The target is a putative anti-sigma-factor antagonist from Megalodesulfovibrio gigas, possibly just one domain of it. The site is a stretch of helical surface with adjoining loops.

Target sequence: MVTHRLVMTENIVAATVSALRQAAEQAMDSGATRLQLDLARVQDLDSVGLSVLIGISMSLQRAGGALELYNVRDEVFDIIHSMRLDKHFQVHRFPTERDATSS

The binder is an antibody Fv with a heavy chain (HC) and a light chain (LC), each numbered sequentially.

Starting sequences: VH: QVQLVQSGAEVKKPGASVKVSCKASGYTSTYRFIGWFRQAPGQGLEWIGDIALNSGYTNYNEIFKGKATMTADTSTNTAYMELSSLRSEDTAVYYCSRISFIDPEYYWGQGTLVTVSS VL: DIQMTQRPDSLSASVGDRVTMSCKSSQSLQLGDSSINLLTWYQQKPGQPPKLLIYWADNRASGVPDRFSGSGSGTDFTFTISSLQPEDIATYYCQNFLSIPLTFGQGTKVEIK

The two are predicted to dock like this:
């Protein structure tokens, strides 16, 4: 099992998702079966972006691996959760000051 | 421009083996899985299995386990499928395809006719 | 294994007609409890490899004319050609893309009257 980590610098939306598609394909071509996406800078996800994430996840599962999402902000998590895809993706939410100090 | 180019037609006798190749032609950095399918004359499509070119990880349709063996050569971007113990019902066109969930672009090989007759 | 059943086996229609065919799966093709259904439609002309037309039940592949459309969810799917053209003579296949084995329907053959 080979793990590759990608730090996202753009939102995962139609206008910008081609870079993610290319980077993920290159990682899998180079042997990655587990892909860890750092979404700390990602504030938006649209239906096209979501379709790319699903495609990456299915491809990795076929290779015996997984897609993992890290530092997922509330805005993006709400989209994933509203579509009930949070059980399909391994999602790790972005910790906030509120999570650490209040209820 | 990417194409999948398959090896040529084969005529085999029952009990023989055949190895079909599938090579990416043109340039690409972006494909991952090669799927294998067959279509007997006048019939529908059957999925045989797929292979990840980067790792060699395979998924087989259970009915082809022991019949088909898929391999890959990452240095030449070539996938192979070997069929053993050929029978007349193995006569079919065998296709390779890029299986992709990520990219709706679509690449199929031209097909390889394997004819099994005595 | 997920069985895929297409109806009808064949049909004949005139140029300009609206053509509809169905595909039924023995198990749901829904990805988890999401709105996504992993069902693919292909066109195959004699002597040619299959060509992808529709992915995820209702998304047209790049370069596919808008007269081709898909719909449905769960176990029941429909493929439509809104105005049949002469070049649409082919056999159309649905395919389970949710789980292995990747199973196909038996096909619907479309002919021009």
């Amino acid at each position: 099992m080979v793990t590759h980590r990608l730090v996202m610098t753009e939102n995962i939306v139609a206008a910008t998702v081609s870079a993610l598609r290319q980077a993920a394909e290159q990682a899998m071509d180079s042997g990655a079966t587990r892909l860890q996406l750092d979404l700390a800078r990602v504030q938006d996800l649209d239906s096209v972006g979501l379709s790319v994430l699903i495609g990456i996840s299915m491809s990795l599962q076929r290779a015996g691996g997984a897609l993992e999402l890290y530092n997922v902000r509330d805005e993006v998590f709400d989209i994933i959760h509203s579509m009930r895809l949070d059980k399909h993706f391994q999602v790790h939410r972005f910790p906030t000051e509120r999570d650490a100090t209040s209820s | 421009q990417v194409q999948l180019v398959q090896s040529g037609a084969e005529v085999k006798k029952p009990g023989a083996s055949v190895k079909v190749s599938c090579k990416a032609s043109g340039y690409t950095s972006t494909y991952r899985f090669i799927g294998w399918f067959r279509q007997a004359p006048g019939q529908g499509l059957e999925w045989i299995g797929d292979i990840a070119l980067n790792s060699g990880y395979t998924n087989y349709n259970e009915i082809f386990k022991g019949k088909a063996t898929m391999t890959a050569d990452t240095s030449t971007n070539t996938a192979y499928m070997e069929l053993s113990s050929l029978r007349s019902e193995d006569t079919a066109v065998y296709y390779c395809s890029r299986i992709s969930f990520i990219d709706p672009e679509y690449y199929w090989g031209q097909g390889t006719l394997v004819t099994v007759s005595s | 294994d997920i069985q895929m059943t297409q109806r009808p086996d064949s049909l004949s229609a005139s140029v300009g007609d609206r053509v509809t065919m169905s595909c039924k799966s023995s198990q749901s093709l829904q990805l988890g409890d999401s709105s996504i259904n992993l069902l693919t439609w292909y066109q195959q002309k004699p002597g040619q490899p299959p060509k992808l037309l529709i992915y995820w039940a209702d998304n047209r592949a790049s370069g596919v004319p808008d007269r081709f459309s898909g719909s449905g969810s769960g176990t029941d799917f429909t493929f439509t050609i809104s105005s049949l053209q002469p070049e649409d003579i082919a056999t159309y296949y649905c395919q389970n893309f949710l789980s292995i084995p990747l199973t196909f329907g038996q096909g619907t053959k479309v002919e021009i009257k």

Every structure and outcome here is computed, not measured. Each variant is compared with the template, the best design so far. The first template is the starting design, which has no reliable pose on the target.

Is the HC D50E/LC L102Q variant worth pursuing for binding? Prediction: no, it binds worse. An acid lengthens in CDR-H2 and a CDR-L3 leucine turns polar. Neither design docks convincingly, so contacts cannot explain the drop.

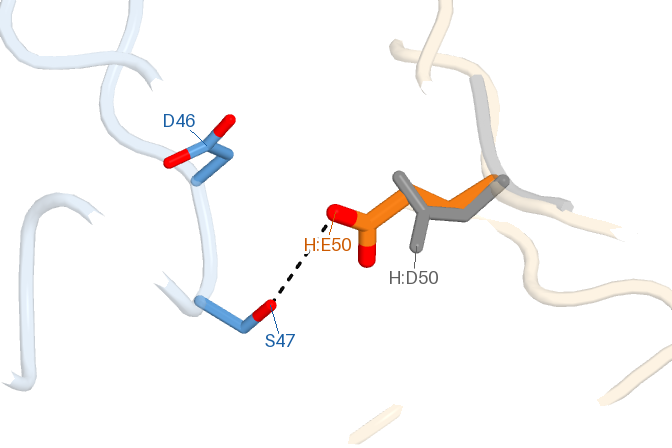
HC D50E near target D46 and S47, with the old binder laid onto the new pose; close-ups show old side chains gray, new ones orange and target residues blue. These views use one predicted model apiece and draw its polar contacts as dashes; the text counts only contacts that most of the models share.

With HC Y31G, is binding tightened or loosened? Prediction: loosened, by the look of it. CDR-H1 loses an aromatic ring and probably gains flexibility, but the pose stays uncertain.

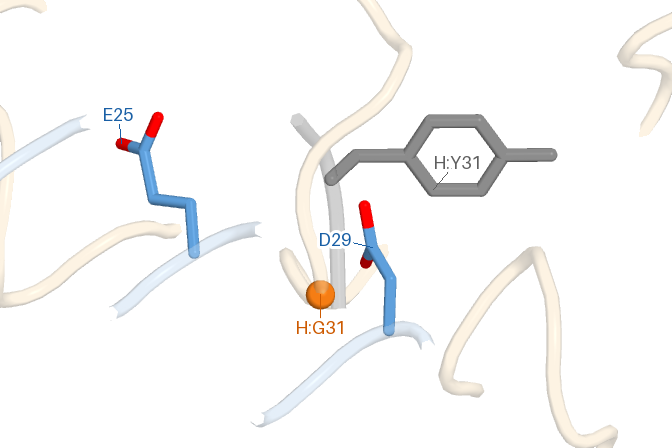
HC Y31G with target E25 and D29.

Does binding survive HC I102P/LC D33R intact? Prediction: no, it weakens. Proline constrains CDR-H3 while a charge reverses in CDR-L1. With no dependable pose, the cause is unknown.

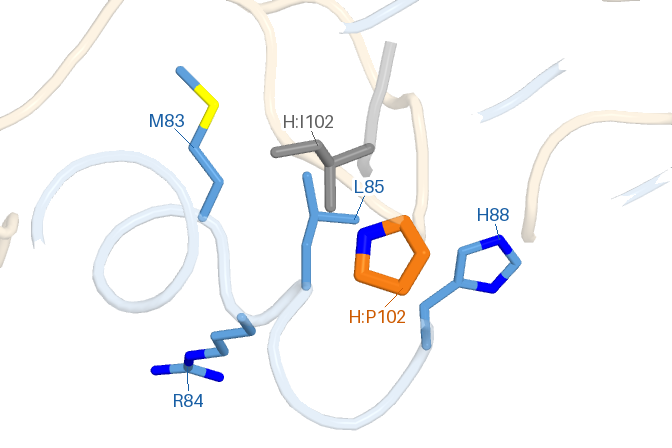
HC I102P with target M83, R84, L85 and H88, the old binder laid onto the new pose.

Is LC I100Y worth pursuing? Prediction: no, it binds worse. The larger, aromatic side chain in CDR-L3 yields no trustworthy contacts to interpret.

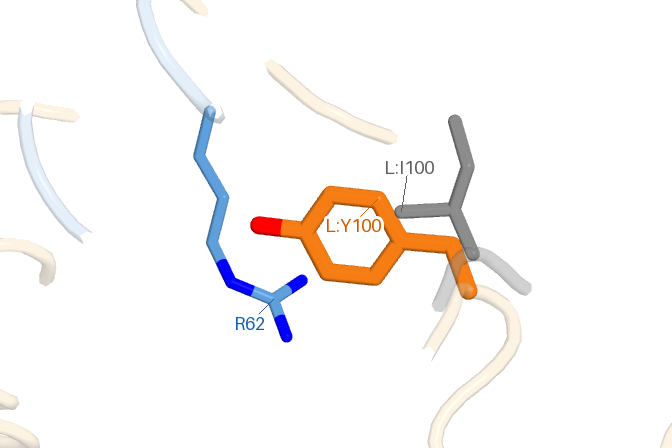
LC I100Y with target R62.

Does LC D33E tighten or loosen binding? Prediction: seemingly neither. This CDR-L1 substitution keeps the charge and adds one methylene. The pose remains unsettled, and the starting design remains the template.

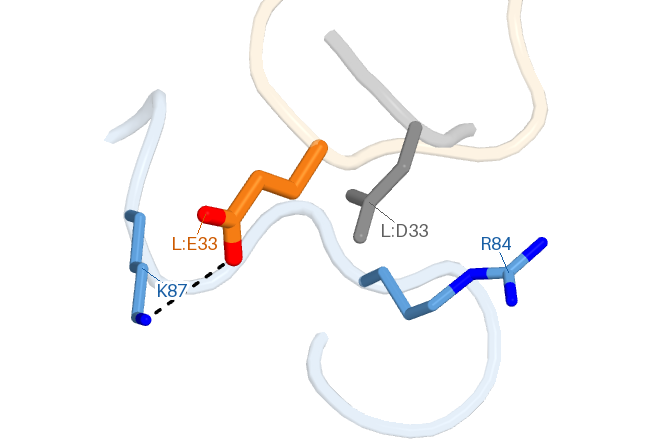
LC D33E with target R84 and K87.

Does binding survive HC T30N/I102Q intact? Prediction: no, it weakens. Amides replace branched side chains in CDR-H1 and CDR-H3, again with no clear docking to show why this hurts.

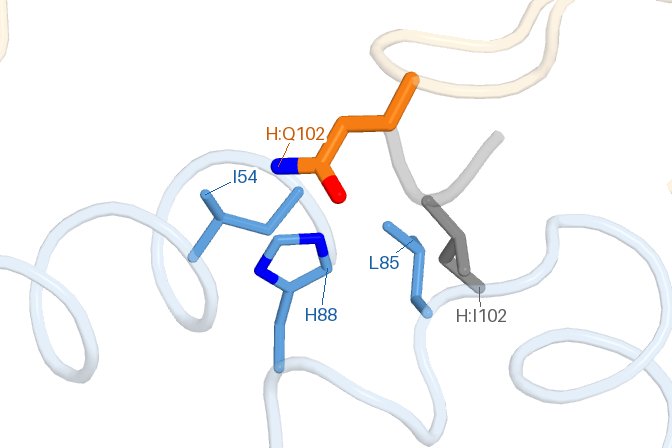
HC I102Q with target I54, L85 and H88, the old binder laid onto the new pose.

Is LC L31Y worth pursuing for binding? Prediction: yes, it binds better. A credible pose appears, with the new CDR-L1 tyrosine lying against target I54, M58, L85 and H88. Its broad ring probably covers this largely hydrophobic patch better than leucine can, anchoring the antibody. This variant becomes the template.

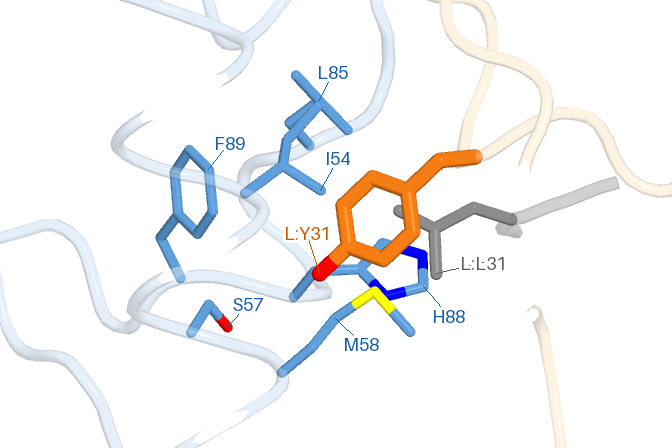
LC L31Y with target I54, S57, M58, L85, H88 and F89.

With HC F33Y/LC Y31E, is binding tightened or loosened? Prediction: greatly loosened, and the pose is lost. In the template, HC F33 of CDR-H1 rests on target S59, R62 and A63, where an added hydroxyl may not fit. Glutamate at LC 31 would bring a charge to the hydrophobic patch. That seems the likelier culprit, though the two substitutions are not separated.

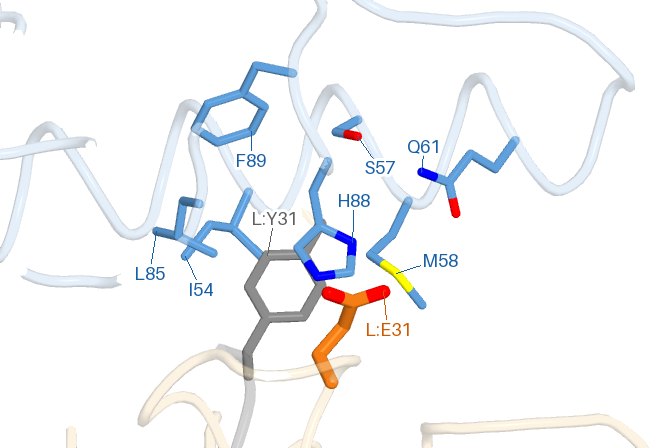
LC Y31E with target I54, S57, M58, Q61, L85, H88 and F89.

Does binding come through HC F101L/LC L98F intact? Prediction: yes, essentially unchanged. In CDR-H3, leucine keeps phenylalanine's contacts with target G55 and M58 but loses target R62, while the backbone of HC I102 gains a hydrogen bond to target R21. LC 98, in CDR-L3, only grazes target M58 with either side chain. Gains and losses may cancel, and the template stays.

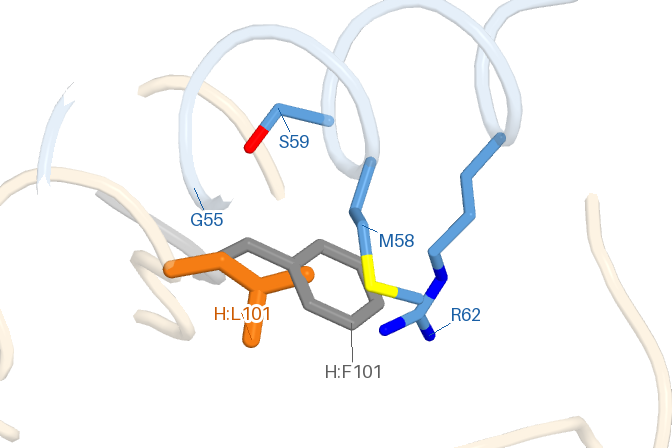
HC F101L with target G55, M58, S59 and R62.

Is LC Y31V/S34M worth pursuing? Prediction: no, it binds far worse and no longer docks reliably. Valine is hydrophobic but probably too short to span the patch that tyrosine covers. Methionine also adds bulk where LC S34 meets target M83, so either substitution could contribute.

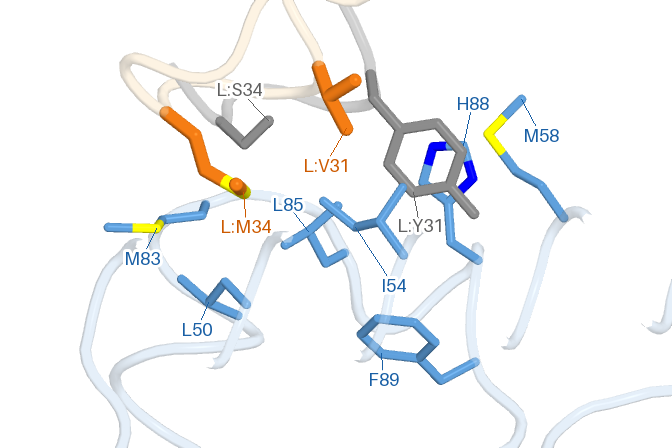
LC Y31V/S34M with target L50, I54, M58, M83, L85, H88 and F89.

With HC F33D/D50N, is binding tightened or loosened? Prediction: sharply loosened, with no stable pose. Both original residues engage target R62, HC F33 through packing and HC D50 through a salt bridge. The variant removes the ring and neutralizes the bridging acid. A new acid at HC 33 apparently cannot replace that arrangement.

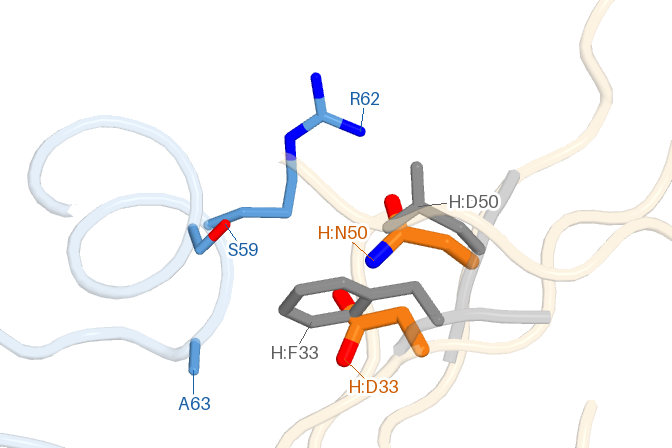
HC F33D/D50N with target S59, R62 and A63, the variant laid onto the earlier design's pose.

Does binding survive HC N54G/LC D33G intact? Prediction: yes, and it improves. In CDR-H2, HC 54 gives up hydrogen bonding to the backbone of target M28 and D29, leaving only a light touch. LC 33 stops packing on target M83 and R84 but keeps its backbone hydrogen bond to M83, and LC S34 loses contact with that methionine.

In exchange, LC Y31 gains a hydrogen bond to target S57, and LC I100 reaches target R62. The glycines may let the loops settle more snugly, although neither can be credited alone. Both enter the template.

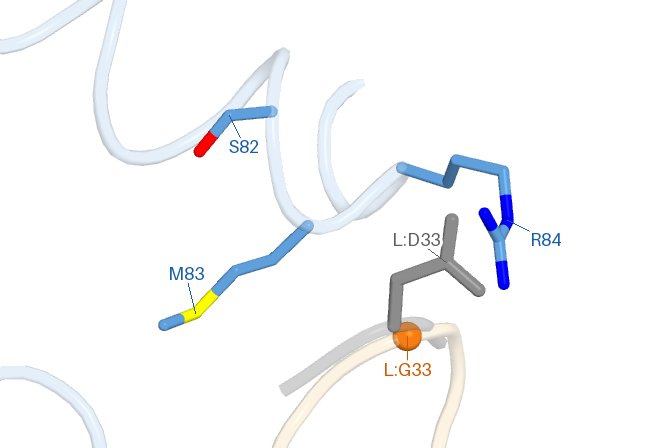
LC D33G with target S82, M83 and R84.

Is HC A52Y/LC G32W worth pursuing? Prediction: no, it binds far worse, and the pose dissolves. HC A52 in CDR-H2 just brushes target A63, while LC G32 skims target M83, R84, L85 and H88. Light contact need not mean spare room, and one or both large rings probably crowd the interface.

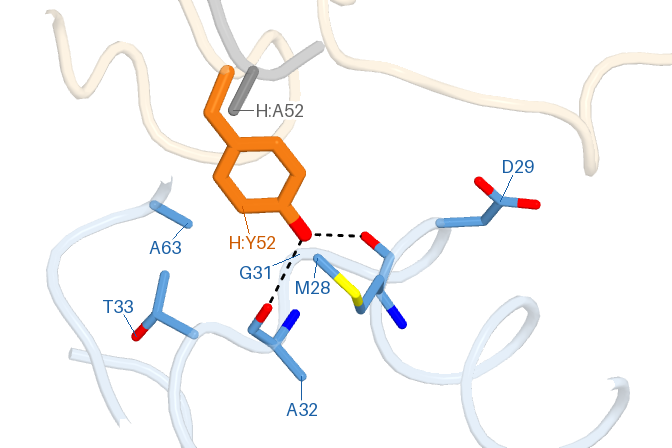
HC A52Y with target M28, D29, G31, A32, T33 and A63.

With HC I102P alone, is binding tightened or loosened? Prediction: loosened, by the look of it. Isoleucine nestles against target R21, E25, G55 and I56, whereas proline scarcely reaches R21. HC F101 and LC I100 also lose target R62, suggesting that proline disturbs the fit beyond its own position.

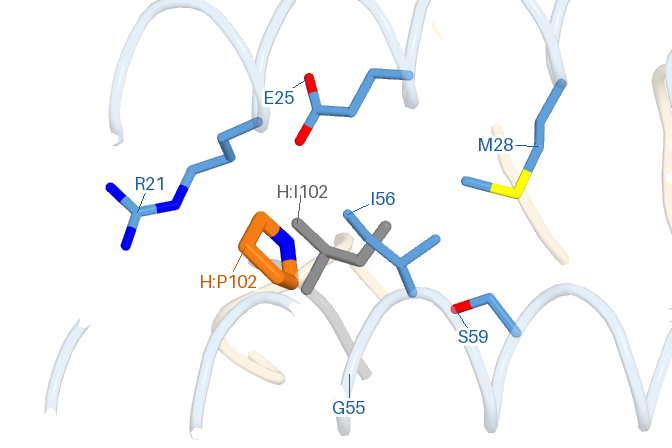
HC I102P with target R21, E25, M28, G55, I56 and S59.

Does binding survive HC Y31G on the current template? Prediction: yes, and it improves. Tyrosine makes only glancing contact with target D29, whereas the glycine backbone hydrogen-bonds to it. LC I36 also picks up target S51. The same substitution fared worse in the starting design, so its benefit probably depends on CDR-H1 already being held near the target. It joins the template.

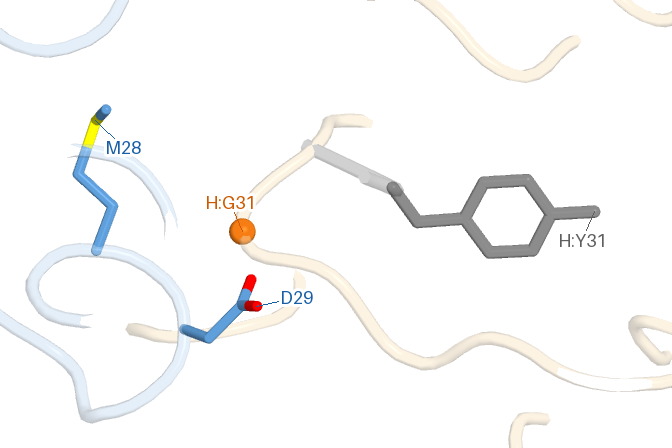
HC Y31G with target M28 and D29, the old binder laid onto the new pose.

Is HC I99Y/D103F worth pursuing? Prediction: yes, it binds better. Both positions lie in CDR-H3. Aspartate at HC 103 hardly meets target E25, a like charge, whereas phenylalanine lies against target R21 and E25, plausibly along their aliphatic stems. HC 99 makes no lasting target contact before or after, though it could shape the loop, so the credit stays shared. HC I102 loses target E25 and LC I36 loses target S51, but the pair is carried forward.

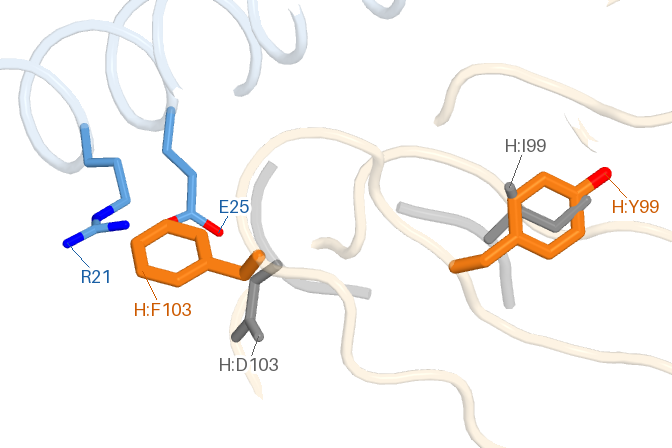
HC I99Y/D103F with target R21 and E25.

The best design overall carries HC Y31G/N54G/I99Y/D103F and LC L31Y/D33G. It has a confidently modelled interface and is predicted to bind far better than the starting design.

Final sequences: VH: QVQLVQSGAEVKKPGASVKVSCKASGYTSTGRFIGWFRQAPGQGLEWIGDIALGSGYTNYNEIFKGKATMTADTSTNTAYMELSSLRSEDTAVYYCSRYSFIFPEYYWGQGTLVTVSS VL: DIQMTQRPDSLSASVGDRVTMSCKSSQSLQYGGSSINLLTWYQQKPGQPPKLLIYWADNRASGVPDRFSGSGSGTDFTFTISSLQPEDIATYYCQNFLSIPLTFGQGTKVEIK

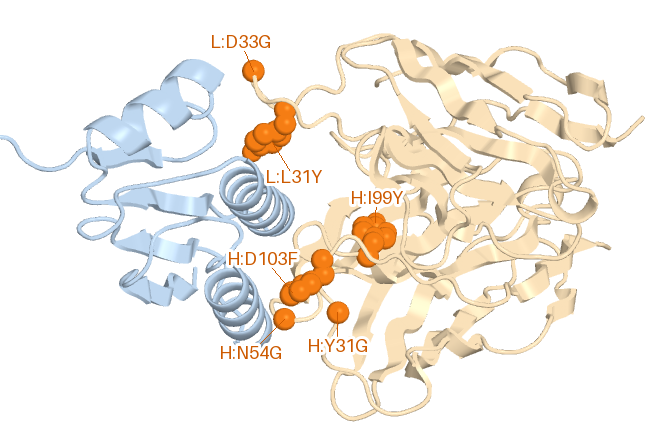
The final complex, with the target pale blue, the binder pale orange and side chains that differ from the start as orange spheres.

The predictions favor tyrosine at LC 31, covering target I54, M58, L85 and H88 and hydrogen-bonding to target S57. They also favor a hydrophobic run at HC 101–103 across the target's helical face: phenylalanine or perhaps leucine on G55 and M58, isoleucine on R21, M28, G55 and I56, and phenylalanine on R21 and E25.

The target's charges find specific partners in the model. Target R62 takes a ring at HC 33 and an acid at HC 50, while target E25 and D29 form salt bridges with HC R32, which no variant tests. Once the antibody is docked, glycine is favored at HC 31 and, as a pair, at HC 54 and LC 33.

The predictions argue against proline at HC 102. On the evidence of paired substitutions, they also discourage short or charged residues at LC 31, large rings at HC 52 and LC 32, and removing the ring and acid that together hold target R62.